Mutating a minibinder against the UPF0235 protein Pla110_34270

The target was the UPF0235 protein Pla110_34270 from Planctomycetaceae.

Target sequence: MLLPTISDHPDGLILPLKVSPKAKRNGVTGIHDDQLKISVTAVPEKGKANLAVLKLLAKELSIARSQLEILRGDTSPQKQVLLRNISRDELESQLTSLLQE

Starting binder sequence: SKYAGLSPAEIRELFESRRRRVREVADSYIKDNEDATLEEYLEFVEKSVRRYLKNIPGITEEKIEEQIREFSAIARRRYREVQREVEERRRRQ

In silico complex, binder last:
């Protein structure tokens, strides 16, 4: 199974995303250029799509939203999300399960 | 395996730690998704129980199903509490 490229950060792990706003439904749709592809129904207005992305990730990875922070790409479809309080093995296991569904 | 060689006491602590994580993520979900139906919330809880317990040494499907039943009962009570709070808040706006 090909996974997105997970990077180390002093406060946790970085997950690269490619986000498609204004989609027909929220969801993880695959991998693109080693990034996790995310679609959200939210419009790309300031903050709305970002909140929808974080809520979707929390739901799909079974983690709390407080563990997530957008580090880069606030206004870009290409984002880097920090995940706190999760090991690399745990994150990879959850991504593998998610991408196999 | 990351969990190879754990004593019975260490396995029990791992199990309780994973149960705490399930409680944390379930509470986070319901607060972030006030429009979710009970069915959606229970589905999330079941998925979370399976994800957090699946790698515990010695875990059985029977034990996982027992935990799903336990967490589902808690989730039903929590759902009603949260929905009451949401309705009360929206009525005051």
């Amino acid at each position: 199974m090909l996974l997105p490229t997970i990077s180390d950060h002093p406060d946790g792990l970085i997950l690269p995303l490619k986000v498609s706003p204004k989609a027909k439904r929220n969801g993880v749709t695959g991998i693109h250029d080693d990034q996790l592809k995310i679609s959200v129904t939210a419009v790309p207005e300031k903050g709305k799509a970002n909140l929808a992305v974080l809520k979707l990730l929390a739901k799909e990875l079974s983690i709390a939203r407080s563990q997530l922070e957008i580090l880069r790409g606030d206004t870009s479809p290409q984002k880097q999300v920090l995940l706190r309080n999760i090991s690399r093995d745990e994150l990879e296991s959850q991504l593998t399960s998610l991408l196999q569904e | 395996s990351k969990y190879a060689g754990l004593s019975p006491a260490e396995i029990r602590e791992l199990f309780e730690s994973r149960r705490r994580r399930v409680r944390e993520v379930a509470d986070s979900y319901i607060k972030d998704n006030e429009d979710a139906t009970l069915e959606e919330y229970l589905e999330f809880v079941e998925k979370s129980v399976r994800r957090y317990l699946k790698n515990i040494p010695g875990i059985t499907e029977e034990k996982i199903e027992e935990q799903i039943r336990e967490f589902s009962a808690i989730a039903r009570r929590r759902y009603r509490e949260v929905q009451r709070e949401v309705e009360e808040r929206r009525r005051r706006q």

All structures and effects described here were computed by a structure prediction model, and real binding may differ.

The binder mutation V25A was predicted to impair binding severely relative to the parent, at this point the starting design. V25, on the binder's first helix, had rested against target S62 and I63, and with alanine there the model could not place the binder reliably. Removing two methyl groups probably took away packing that this parent could not spare.

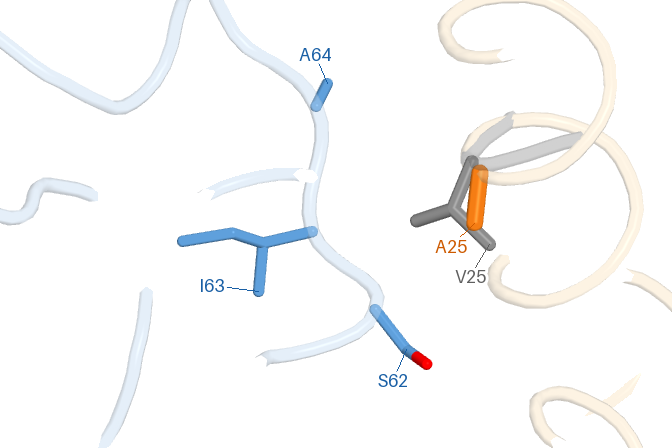
V25A overlaid on the parent's pose, with the old side chain in gray, the new one in orange, and target S62, I63 and A64 in blue. Only one of the repeated predictions is pictured each time, with dashes for its possible hydrogen bonds; the text follows the consensus of the predictions, so the two can differ.

F44L, on the binder's second helix, underperformed the parent in silico. The phenylalanine ring had lain against target K59 and S62, whereas leucine only grazed K59. Leucine is also hydrophobic, so the loss probably came down to shape and reach: a broad ring can cover more of a lysine's aliphatic stem.

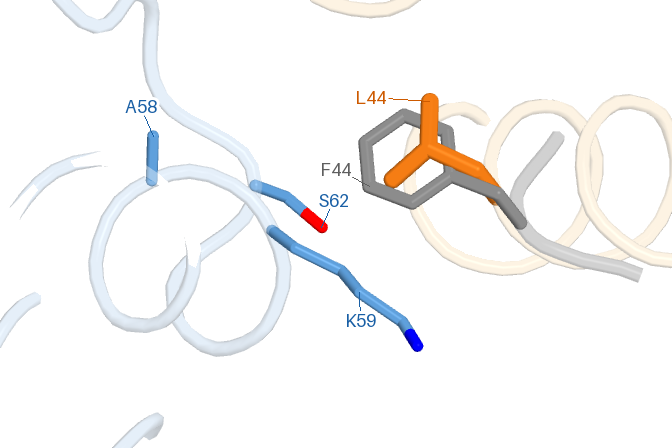
F44L beside target A58, K59 and S62.

For R21Q+Y52F, the predicted effect was strongly negative. In the parent, R21 on the first helix had hydrogen-bonded to target Q67, while Y52 on the second had leaned on target S62 and bonded to its backbone. The mutant gave no trustworthy complex. Glutamine is shorter than arginine and uncharged, and phenylalanine lacks the tyrosine hydroxyl, so either mutation could have removed a polar anchor.

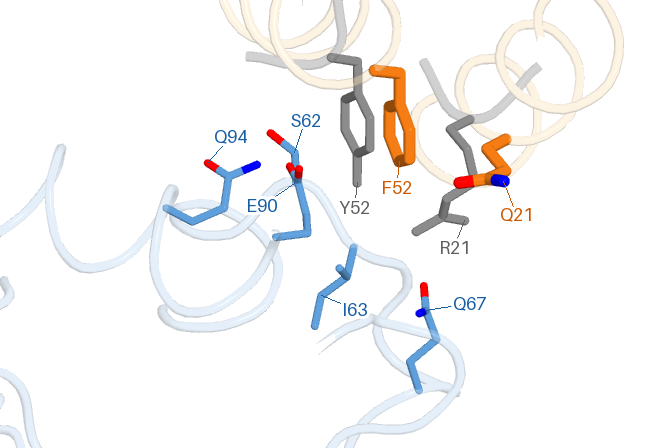
R21Q+Y52F with target S62, I63, Q67, E90 and Q94.

V25L+S48N was expected to reduce affinity sharply. Both binder positions had converged on target S62, with V25 touching it and neighboring I63, and S48 hydrogen-bonding to it from the second helix. The mutant had no well-defined bound position. Larger side chains may have crowded this target loop, though their separate effects could not be told apart.

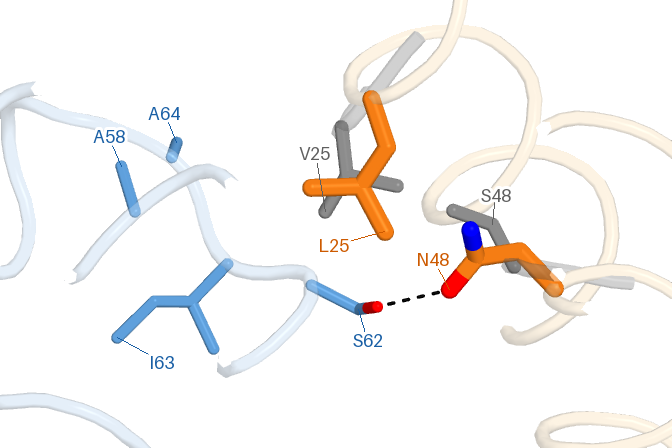
V25L+S48N near target A58, S62, I63 and A64.

S28T+Y52E underperformed by a wide margin in silico. Binder S28, on the first helix, had sat against target A64 and hydrogen-bonded to the backbone of R65, while binder Y52 had held the backbone of target S62. No dependable complex emerged to show which contact failed. Threonine's extra methyl may have fitted poorly so near the target's main chain, and a charged glutamate cannot donate a hydrogen bond as tyrosine can.

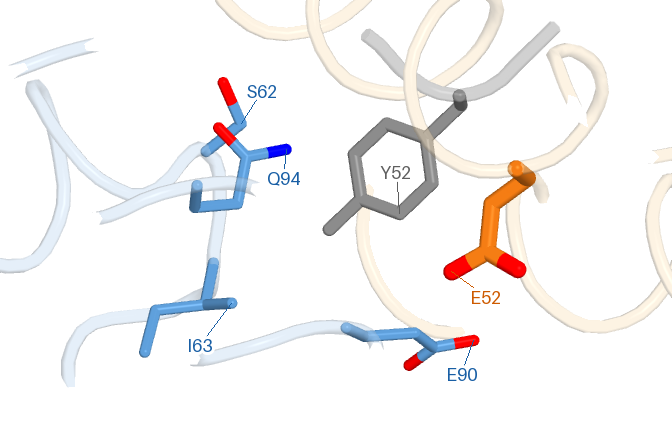
Y52E with target S62, I63, E90 and Q94.

S48E on its own was predicted to impair binding greatly. The serine had hydrogen-bonded to target S62, and with glutamate the model no longer settled on a binding mode. A long, charged side chain was probably a poor match for a site where a small hydroxyl had been enough to reach the target.

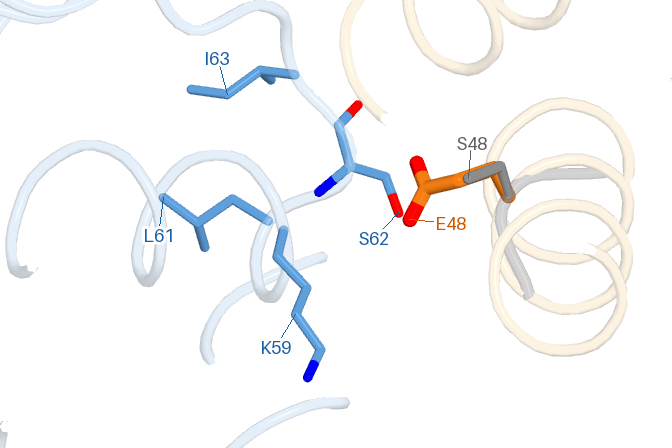
S48E superimposed on the parent's pose, with target K59, L61, S62 and I63.

The predicted effect of S48E+R51H was also strongly negative. Binder R51, one helical turn beyond S48, had hydrogen-bonded to the backbone of target E60 and formed a salt bridge with target E101. The mutant's placement was uncertain. Histidine has neither arginine's reach nor its dependable charge, but S48E had been so damaging alone that little could be concluded about R51H.

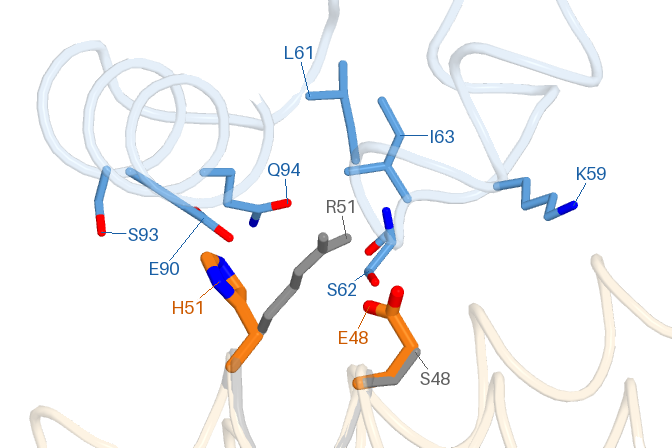
S48E+R51H overlaid on the parent's pose, with target K59, L61, S62, I63, E90, S93 and Q94.

K2T+Y29W was expected to reduce affinity substantially. K2, in a loop at the binder's N terminus, had only brushed target S87 and D89, whereas Y29 on the first helix had lain against target K59. The model found no convincing arrangement for the mutant. The bulkier indole at position 29 seemed the likelier cause, although neither mutation was tested alone.

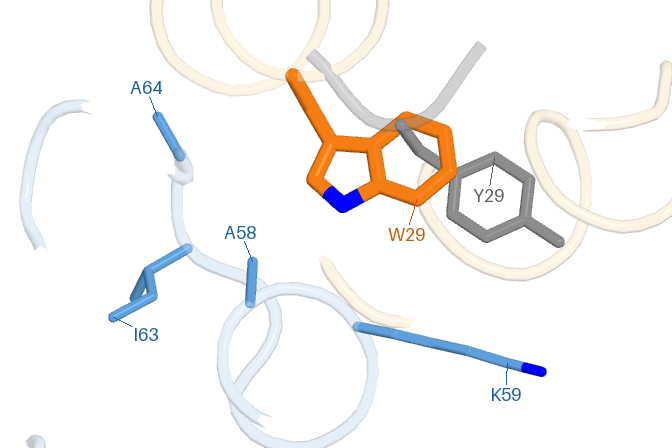
Y29W beside target A58, K59, I63 and A64.

S48T+N55M was predicted to improve binding, and it became the new parent. Binder T48 kept the hydrogen bond to target S62 and now nestled against that residue as well, as might be expected from a side chain that retains the hydroxyl and adds a methyl. Farther along the second helix, N55 had scarcely reached target S93, but M55 lay against target E90, plausibly along its aliphatic portion. Elsewhere, binder R18 gained a salt bridge with the same glutamate. Both mutations added packing, so the credit belonged to the pair.

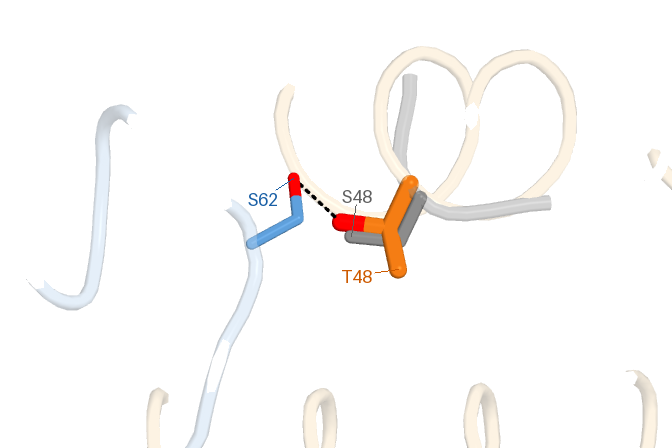
S48T next to target S62.

On this new parent, R21K left predicted binding essentially unchanged and was not kept. Lysine hydrogen-bonded to target Q67 just as arginine had, suggesting that either long, positively charged donor could serve here.

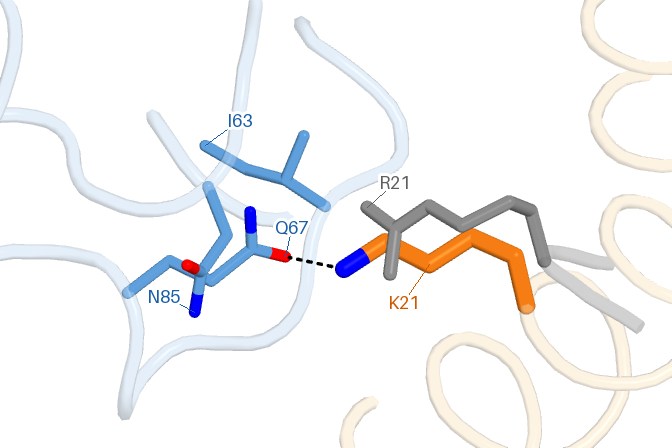
R21K with target I63, Q67 and N85.

V25F+Y29D badly underperformed the parent in silico. Binder V25 had fitted against target S62 and I63, and binder Y29 against target K59, but the mutant could not be positioned with any certainty. Phenylalanine may have been too large for position 25. Aspartate might look like a good partner for a lysine, yet it offers little of the flat surface that tyrosine had supplied. Either mutation could have accounted for the loss.

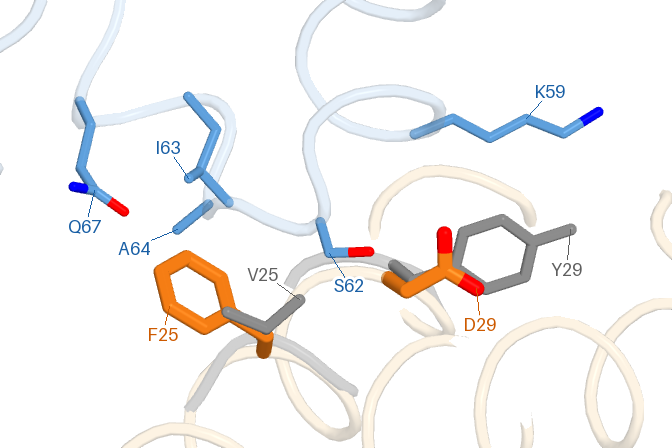
V25F+Y29D superimposed on the parent's pose, with target K59, S62, I63, A64 and Q67.

The predicted effect of K54R was neutral, and the parent kept its lysine. From the binder's second helix, K54 had hydrogen-bonded to target S97, while arginine bonded to S93, a turn away on the same target helix. Trading one serine partner for another apparently made little difference.

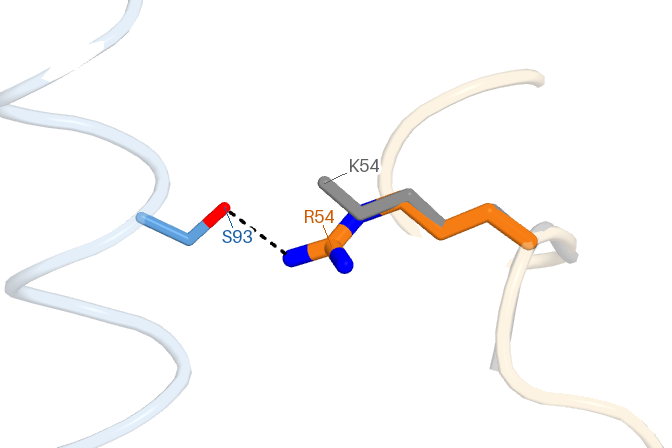
K54R and target S93, with the parent overlaid on the mutant's pose.

T48Q+Y52S was predicted to impair binding severely. Binder T48 and Y52 had each touched and hydrogen-bonded to target S62, and without them no reliable complex was found. Both replacements can still form hydrogen bonds, so geometry was the probable difficulty: glutamine carries its polar group farther out than threonine, and serine falls far short of tyrosine.

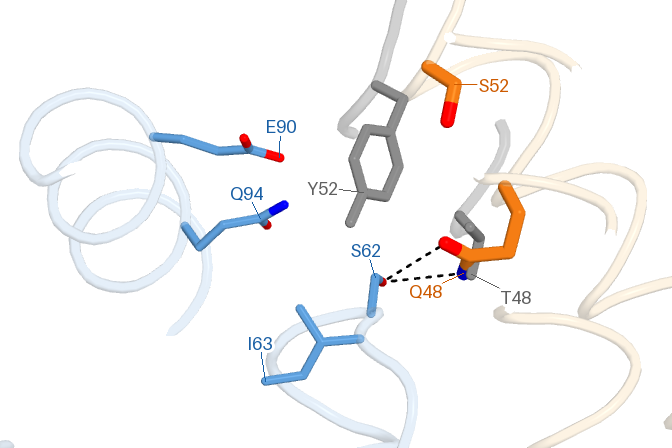
T48Q+Y52S near target S62, I63, E90 and Q94.

With S28N+R51Y, a large reduction in affinity was expected. Binder S28 had tucked against target A64 and bonded to the backbone of R65. Binder R51 had engaged the target's E60 backbone and E101, and in this parent it also hydrogen-bonded to S62. The mutant's binding mode was unresolved. Asparagine may have been too bulky for the serine's place, or tyrosine may have failed to replace arginine's charge and spread of donors.

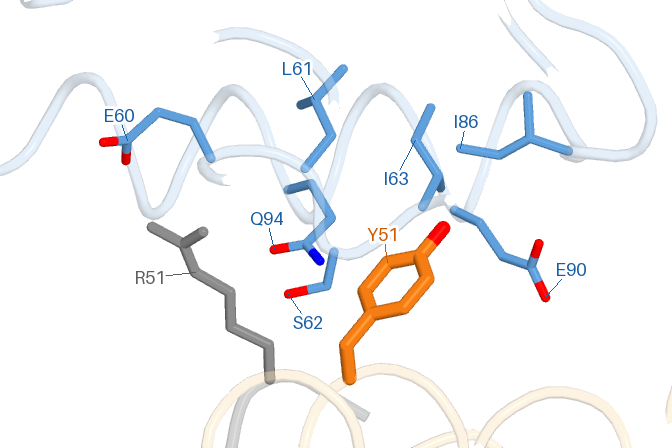
R51Y among target E60, L61, S62, I63, I86, E90 and Q94.

T48E+R51N had a strongly negative predicted effect. It removed the binder threonine that had fitted against target S62, along with the arginine that had reached target E60, S62 and E101, and left no credible bound arrangement. Every mutant with glutamate at position 48 had now fared very poorly, so the cost of R51N itself remained unclear.

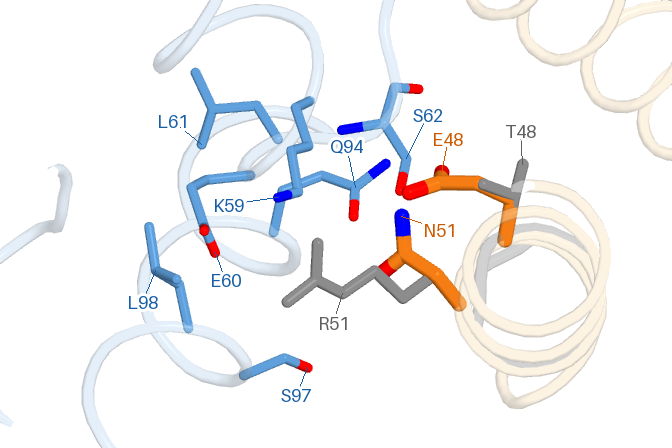
T48E+R51N overlaid on the parent's pose, with target K59, E60, L61, S62, Q94, S97 and L98.

Y52H was expected to enhance affinity and was carried forward with S48T+N55M. Histidine preserved the hydrogen bond to the backbone of target S62, although the tyrosine's packing against that residue was lost. Binder R21 also gained a hydrogen bond to the backbone of target N85. A smaller ring that could still donate a hydrogen bond may have let the binder settle more comfortably. Phenylalanine, glutamate and serine each lacked the ring, the donor or both, which fitted this reading, though all had been tested alongside other mutations.

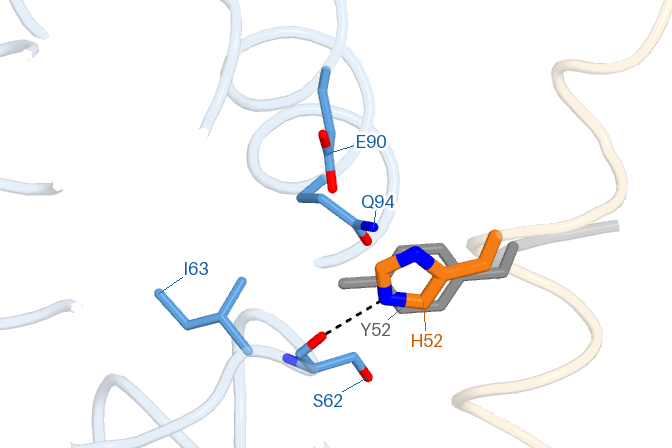
Y52H with target S62, I63, E90 and Q94.

V25A+R77E outperformed this parent in silico, and both mutations were kept. Binder A25 still touched target I63 but gave up the valine's contact with S62. New contacts appeared elsewhere, between binder R21 and target N85, binder F44 and target S62, and binder M55 and target S93. Position 77, on the binder's third helix, had no persistent contact with the target before or after, so the contacts did not explain any part it played. V25A alone had been very damaging in the starting design. With T48, H52 and M55 in place, the smaller residue may have allowed a closer fit, but a contribution from R77E could not be excluded.

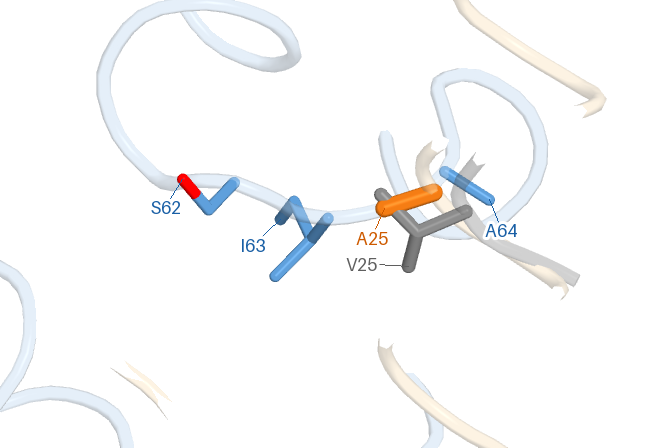
V25A beside target S62, I63 and A64.

That mutant was the best design overall. It carried V25A+S48T+Y52H+N55M+R77E, had a confidently modelled interface, and was predicted to bind far better than the starting design.

Final binder sequence: SKYAGLSPAEIRELFESRRRRVREAADSYIKDNEDATLEEYLEFVEKTVRRHLKMIPGITEEKIEEQIREFSAIARERYREVQREVEERRRRQ

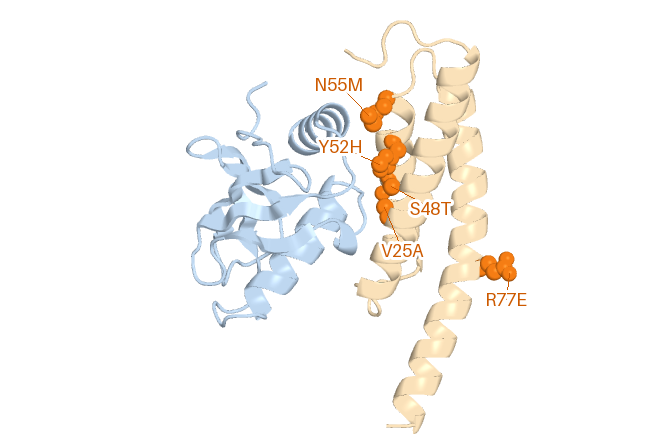
The whole final complex, with the target in pale blue, the binder in pale orange, and side chains that differ from the start as orange spheres.

Taken together, the predictions favored a binder that fitted closely around the target's S62 to A64 loop. At binder position 48 that meant a small hydroxyl-bearing side chain, with threonine in the best design, and at position 52 a ring able to hydrogen-bond to the target backbone, with histidine preferred over tyrosine. Phenylalanine did better than leucine at position 44, where it covered target K59 and S62. Position 25 appeared to suit a small hydrophobic residue against target I63, but the choice between valine and alanine depended on the rest of the binder.

Around that center, the favored design kept binder S28 against the backbone of target R65, Y29 alongside target K59, and R51 bonded to the backbone of target E60, although these positions were only ever changed in double mutants. Binder D32, never varied, formed a salt bridge with target R65. On the other flank, target E90 was met by the positive charges of binder R18 and R21 and by the flexible, nonpolar M55, while binder H52 and K54 hydrogen-bonded to target Q94 and S97, respectively. Lysine and arginine served about equally at binder positions 21 and 54 in the parent where they were compared.

The clearest thing to avoid, according to the predictions, was glutamate at binder position 48. With less certainty about individual causes, they also disfavored mutants that put an amide there, enlarged positions 25, 28 or 29, shortened or neutralized R21 or R51, or took away the ring at position 29 or the hydrogen-bonding ring at position 52.